# Editing a minibinder against the sensory histidine kinase YfhA

The target was YfhA, a sensory histidine kinase from Pseudomonadota, possibly represented here by a single domain.

Target sequence: MNLKIPPLAERTEDIPLLANHLLRQSADRHKPFVRAFSTDAMKRLMAAKWPGNVRQLVNVIEQCVALTSSPVISDALVEQALEGENTALPTFVEARNQFELNYLRKLLQITKGNVTHAARDGGAQPHRIL

Starting minibinder, 91 residues: MSRREIVRRVAREEAARYFPGIPLRVVPARRYGADLDFDEPGIELVIPDDAVEVLMNVNGEKFSLQLFREDLRSEAAIRRQFREDFEALAQ

Predicted starting complex, target first:
Amino acid sequence: MNLKIPPLAERTEDIPLLANHLLRQSADRHKPFVRAFSTDAMKRLMAAKWPGNVRQLVNVIEQCVALTSSPVISDALVEQALEGENTALPTFVEARNQFELNYLRKLLQITKGNVTHAARDGGAQPHRIL
Amino acid sequence: MSRREIVRRVAREEAARYFPGIPLRVVPARRYGADLDFDEPGIELVIPDDAVEVLMNVNGEKFSLQLFREDLRSEAAIRRQFREDFEALAQ
Repeated sequence: MNLKIPPLAERTEDIPLLANHLLRQSADRHKPFVRAFSTDAMKRLMAAKWPGNVRQLVNVIEQCVALTSSPVISDALVEQALEGENTALPTFVEARNQFELNYLRKLLQITKGNVTHAARDGGAQPHRIL
Repeated sequence: MSRREIVRRVAREEAARYFPGIPLRVVPARRYGADLDFDEPGIELVIPDDAVEVLMNVNGEKFSLQLFREDLRSEAAIRRQFREDFEALAQ
């Protein structure tokens, strides 16, 4: 079984090719005038951690295309889209688990115990905030 | 005529139309990365076997775009893609 997707953070040199491909696909469908990333935007894409891996990259680029009024996607739009991914609403189960983990982490800082809950599994499920 | 030569020629023709006076160079292949050392107005092409990277510094803005293998199937396709990209970027 090869369900494990390699982290984009270990393949940063692939990001320009993937991002430009995804830009072409999204723009051709929705905003044909969008053509490029600024150099600073691409640097930010390559420096990001990508916890949602390729799925997160897709969502970030689609959001940038949706929001841009320029043929060149700015660094600011990429930064905004990355922050939006961090604030996307989780499912109820994910929110509960995250709250429990955060609470336990605070207790462990005081008492030095072990976290009894496994880290939450799951792909990114970004919510677009329009 | 090689694909590389066609890309070079077509890119120069289309760039002259949309970005007159802006120099265009074909540069050696390098990893796309942090060192886009591109302080003067200009267009740089990196032409590996199966893609074209286009690095631009025009109108005070630095950016990049890419042509893919399907864009490079014929001279007409290459010209169409450069024209569409440069027209949009020259706004």

The site combined a helical face (target P16 to R24), a loop running into the next helix (target R35 to M42) and a nearby loop (target P71 and V72). The binder's fourth strand paired with the backbone of target F37 and T39.

Every structure and binding effect described here was computed, not measured. Residues belong to the binder unless marked as the target's, and each mutant was compared with the working design, the best up to that point.

## E to Q at 53, F to M at 63

E to Q at position 53 with F to M at position 63 helped predicted binding. Position 53 had no steady contact either way. F63 had rested against target A36, S38 and V72, and M63 kept A36 and V72. Flexible methionine may have fitted this patch better, but neither edit was tested alone. Both were carried forward.

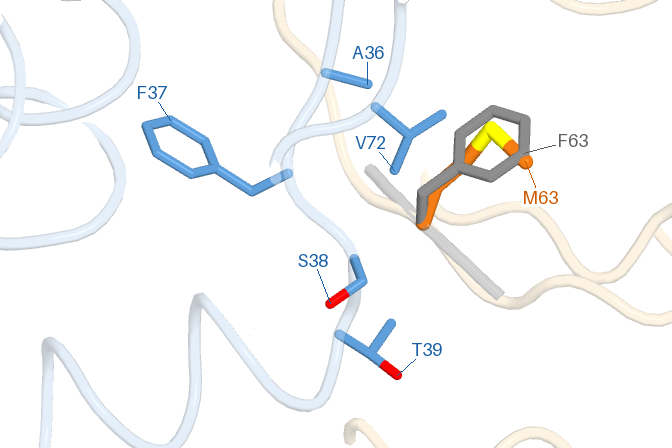
F to M at position 63 beside target A36 to T39 and V72, with the old side chain gray, the new orange and the target blue. These views use one predicted model apiece and draw its polar contacts as dashes; the text counts only contacts that most of the models share.

## R to K at 31, L to F at 67, A to G at 88

The mutant with R to K at position 31, L to F at 67 and A to G at 88 was predicted to perform far worse than the working design. These positions had at most grazed the target, yet E84 lost its salt bridge to target R35, and F68 left target R24. Glycine may have loosened the helix carrying E84.

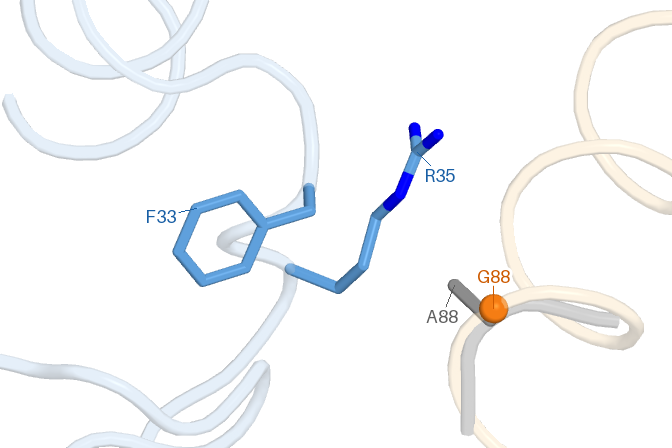
A to G at position 88, near target F33 and R35.

## E to R at 61, K to R at 62, S to R at 64

With E to R at position 61, K to R at 62 and S to R at 64, modelled binding got far worse. E61 had touched target V72, while K62 and S64 made the backbone pairing. No reliable binding geometry emerged, perhaps because clustered arginines crowded the strand.

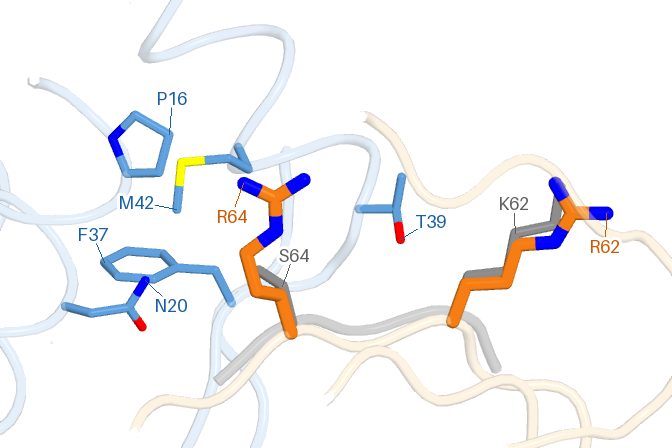
K to R at position 62 and S to R at 64, near target N20, F37 and T39.

## E to A at 61, Q to V at 66

The predicted effect of E to A at position 61 with Q to V at 66 was much weaker binding. A61 lost target V72. V66 still touched target N20 but lost the backbone hydrogen bond to target R24, and the binder shifted. The shorter side chains may have lacked reach.

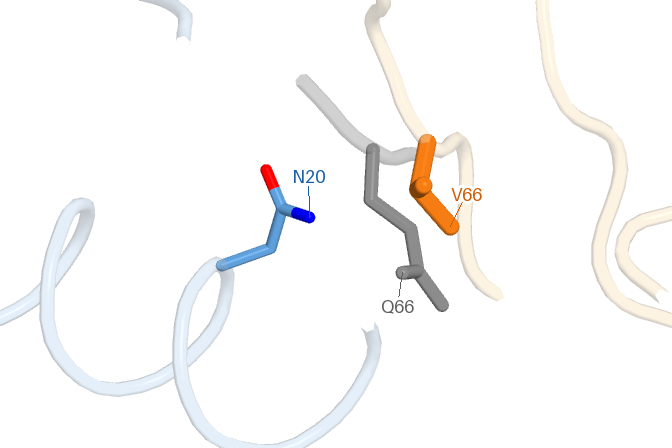
Q to V at position 66, beside target N20.

## R to G at 31, P to G at 48

R to G at position 31 with P to G at 48 neither helped nor hurt computed binding. Neither loop position held the target steadily before or after, which may explain the tolerance. Y32 picked up target E13, but the edits were not kept.

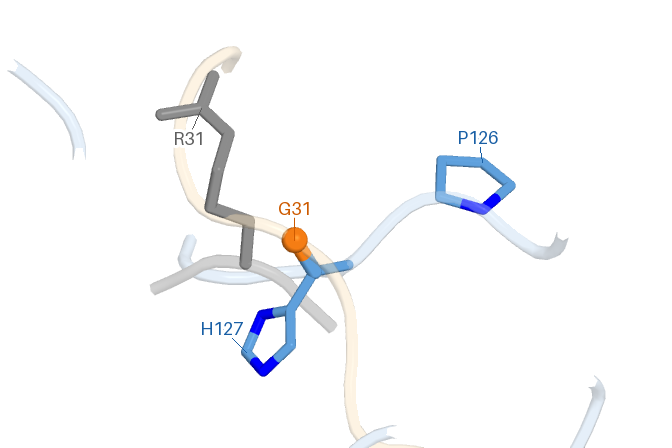
R to G at position 31, with target P126 and H127.

## R to S at 31

The mutant with R to S at position 31 was predicted to perform on par with the working design. Serine, like arginine, found no lasting partner, although A88 settled against target R35. The working design stayed unchanged.

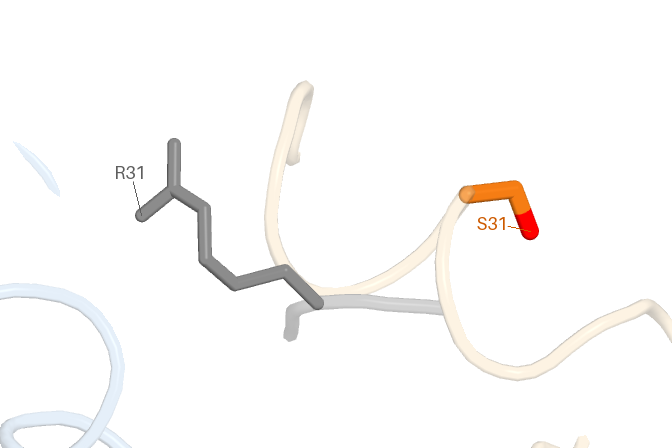
R to S at position 31, with no target residue close enough to draw.

## Y to I at 32, D to W at 85

When it came to Y to I at position 32 with D to W at 85, predicted binding got far worse. Y32 had no steady contact at this stage, whereas D85 formed a salt bridge with target R35. The mutant could not be placed confidently. Losing that charge pair was a plausible cause, though it was not isolated.

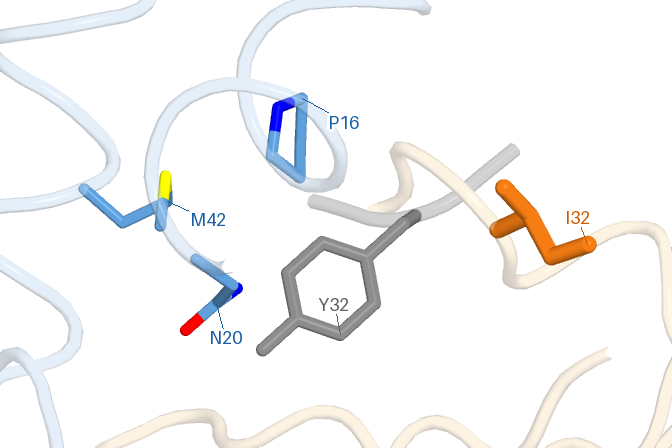
Y to I at position 32, near target P16, N20 and M42.

## D to A at 71

The expected effect of D to A at position 71 was much weaker binding. D71 had formed a salt bridge with target R24, and with alanine no dependable complex was modelled. As a lone edit, this was good evidence that the carboxylate helped anchor the binder.

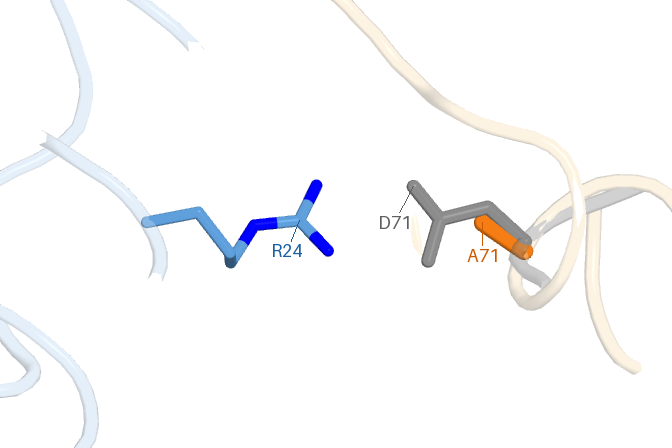
D to A at position 71, beside target R24.

## E to Q at 44, D to E at 49, Q to F at 66

E to Q at position 44, D to E at 49 and Q to F at 66 together helped predicted binding. Positions 44 and 49 stayed out of steady contact. F66 retained glutamine's contacts with target N20 and R24 and added target P16 and L17, a nonpolar surface that plausibly suited a ring.

The binder also shifted: R30 and L36 reached target L17, while L36 left target T39 and M42, and D37 lost its salt bridge to target K43. No single edit could be credited, and all three were carried forward.

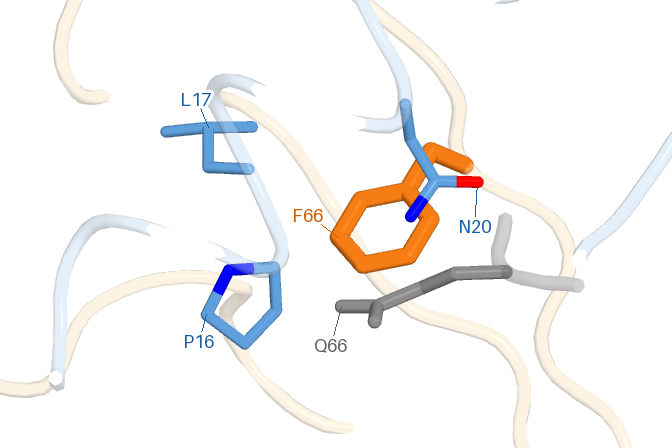
Q to F at position 66, beside target P16, L17 and N20.

## L to Q at 36, E to K at 61, E to L at 84

The mutant with L to Q at position 36, E to K at 61 and E to L at 84 was predicted to perform worse than the working design. L36 had lain against target D14 and L17, but Q36 only brushed target K4 and R11. Positions 61 and 84 kept their contacts, so lost hydrophobic packing at 36 was a possible cause.

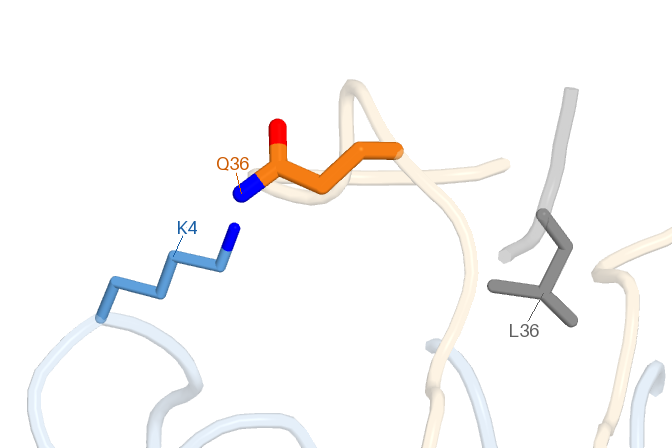
L to Q at position 36, near target K4.

## L to F at 36, K to L at 62, E to Q at 84

With L to F at position 36, K to L at 62 and E to Q at 84, computed binding got far worse. L36's packing or K62's hydrogen bonds to target T39 may have been disturbed, but without a trustworthy complex the cause stayed unclear.

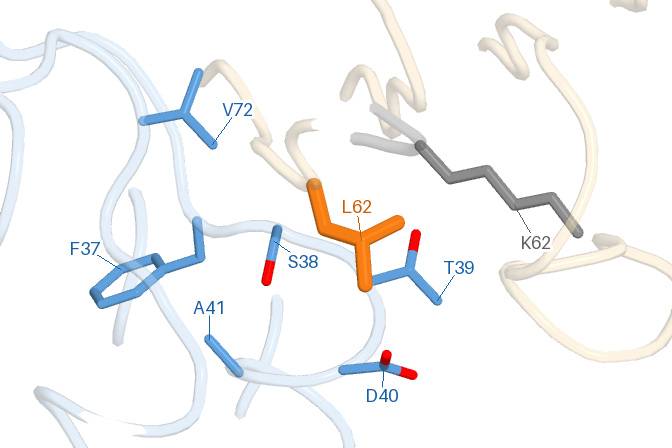
K to L at position 62, near target F37 to A41 and V72.

## R to Y at 30, E to D at 61

R to Y at position 30 with E to D at 61 was expected to weaken binding greatly. Y30 lost arginine's salt bridge to target D14 and its contact with target L17, while D61 lost target V72. The binder moved, and a regained salt bridge between D37 and target K43 apparently did not compensate.

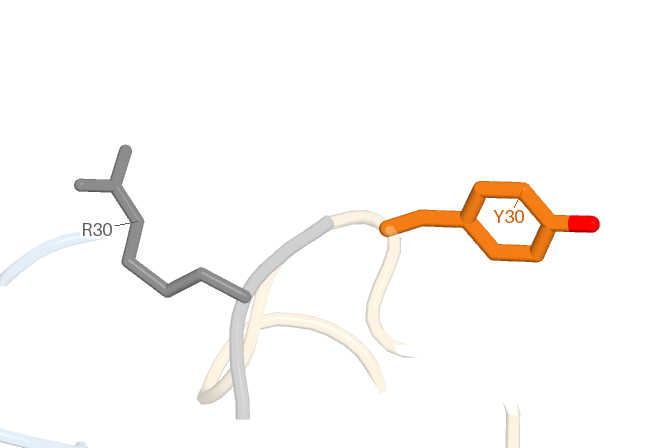
R to Y at position 30, with no target residue in drawing range.

## F to L at 38, D to E at 39, I to W at 47

F to L at position 38, D to E at 39 and I to W at 47 hurt modelled binding. F38 had nestled against target R11, L18 and V54, and I47 against target L17, L18 and H21, while D39 only skimmed the surface. The binder shifted and none of the replacements held a contact, suggesting that useful packing had gone.

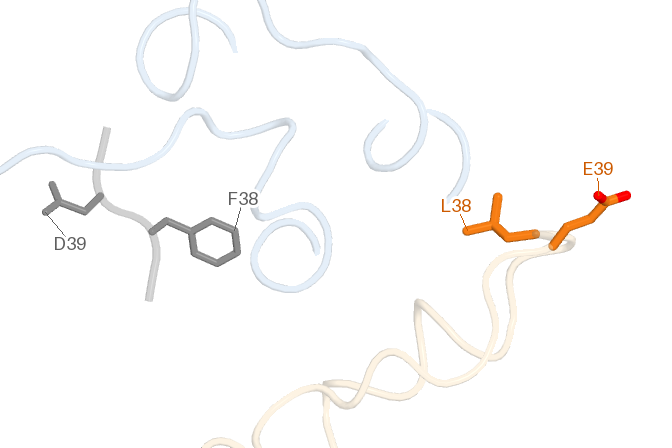
F to L at position 38 and D to E at 39, with no target residue near enough to show.

## P to Q at 48

The mutant with P to Q at position 48 was predicted to perform better than the working design. Neither residue steadily touched the target, so direct contacts did not explain the gain. Removing proline may have let the loop relax. The binder shifted, bringing Y32 onto target P16 and L17 and returning L36 to target T39, while R30 and L36 left target L17. The edit was carried forward.

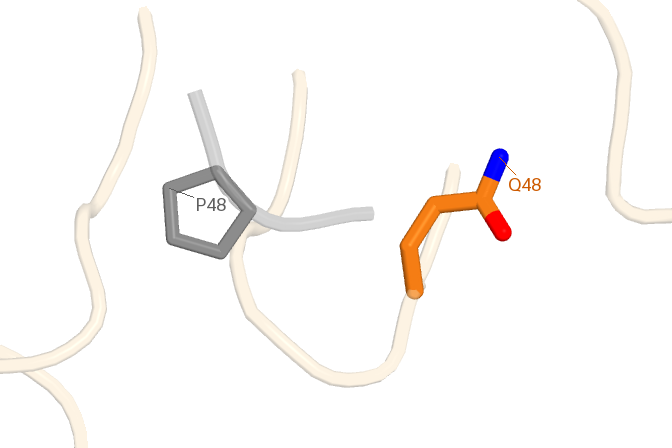
P to Q at position 48, with no target residue close enough to draw.

## M to K at 63

With M to K at position 63, predicted binding got far worse. Methionine had covered target A36 and V72, and the lysine mutant found no convincing placement. Since phenylalanine had also been accommodated, the likely problem was burying a charge against a nonpolar patch.

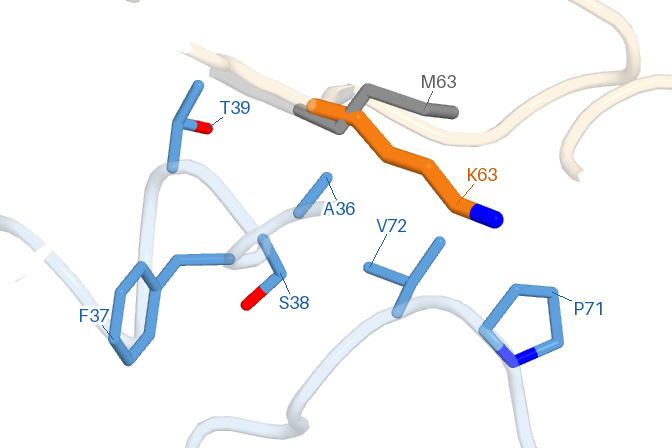
M to K at position 63, near target A36, S38 and V72.

## Q to F at 81, A to Q at 88

The computed effect of Q to F at position 81 with A to Q at 88 was much weaker binding. F81 lost glutamine's light touch on target R35. Q88 kept target R35 and added target P71, but E84's salt bridge and L89's packing with that arginine disappeared. The larger side chains may have crowded its partners out.

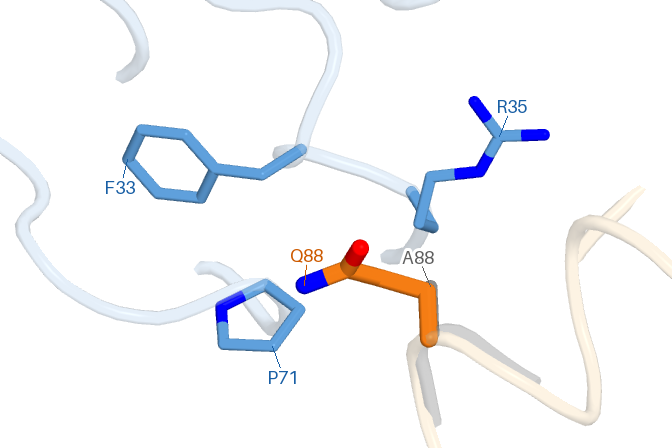
A to Q at position 88, near target F33, R35 and P71.

## What this target wants from a binder

The best design was the P to Q mutant at position 48, which also carried Q44, E49, Q53, M63 and F66. Its predicted binding was far better than the starting design's, with a confidently modelled interface.

Final sequence: MSRREIVRRVAREEAARYFPGIPLRVVPARRYGADLDFDEPGIQLVIQEDAVQVLMNVNGEKMSLFLFREDLRSEAAIRRQFREDFEALAQ

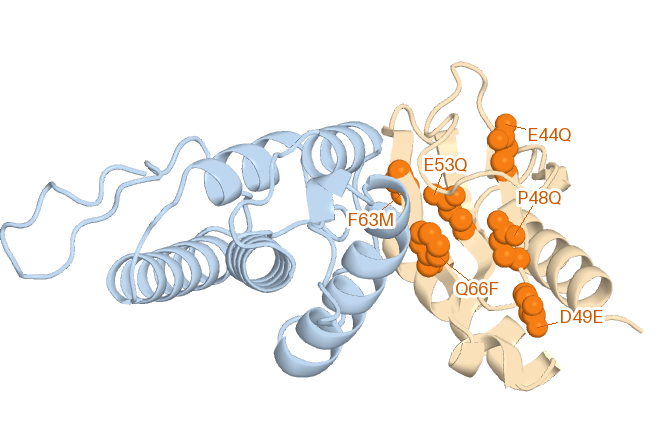
The final complex, with the target pale blue, the binder pale orange and side chains that differ from the start as orange spheres.

The predictions favored a strand paired through K62 and S64 with the backbone of target T39 and F37. Along it, they favored nonpolar side chains: methionine at 63 against target A36 and V72, and aromatic rings at 66 and 68 over target L17 and N20. Y32 and L36 extended this packing, and position 61 reached target V72 with long side chains (E or K) but not short ones (A or D).

Around that core, the models favored acids facing the target's arginines: D71 for target R24, and E84 and D85 for target R35. The clearest things to avoid were lysine at 63 and loss of the acid at 71. Combined edits also argued, less directly, against clustered arginines on the strand and against glycine or extra bulk in the helix facing target R35.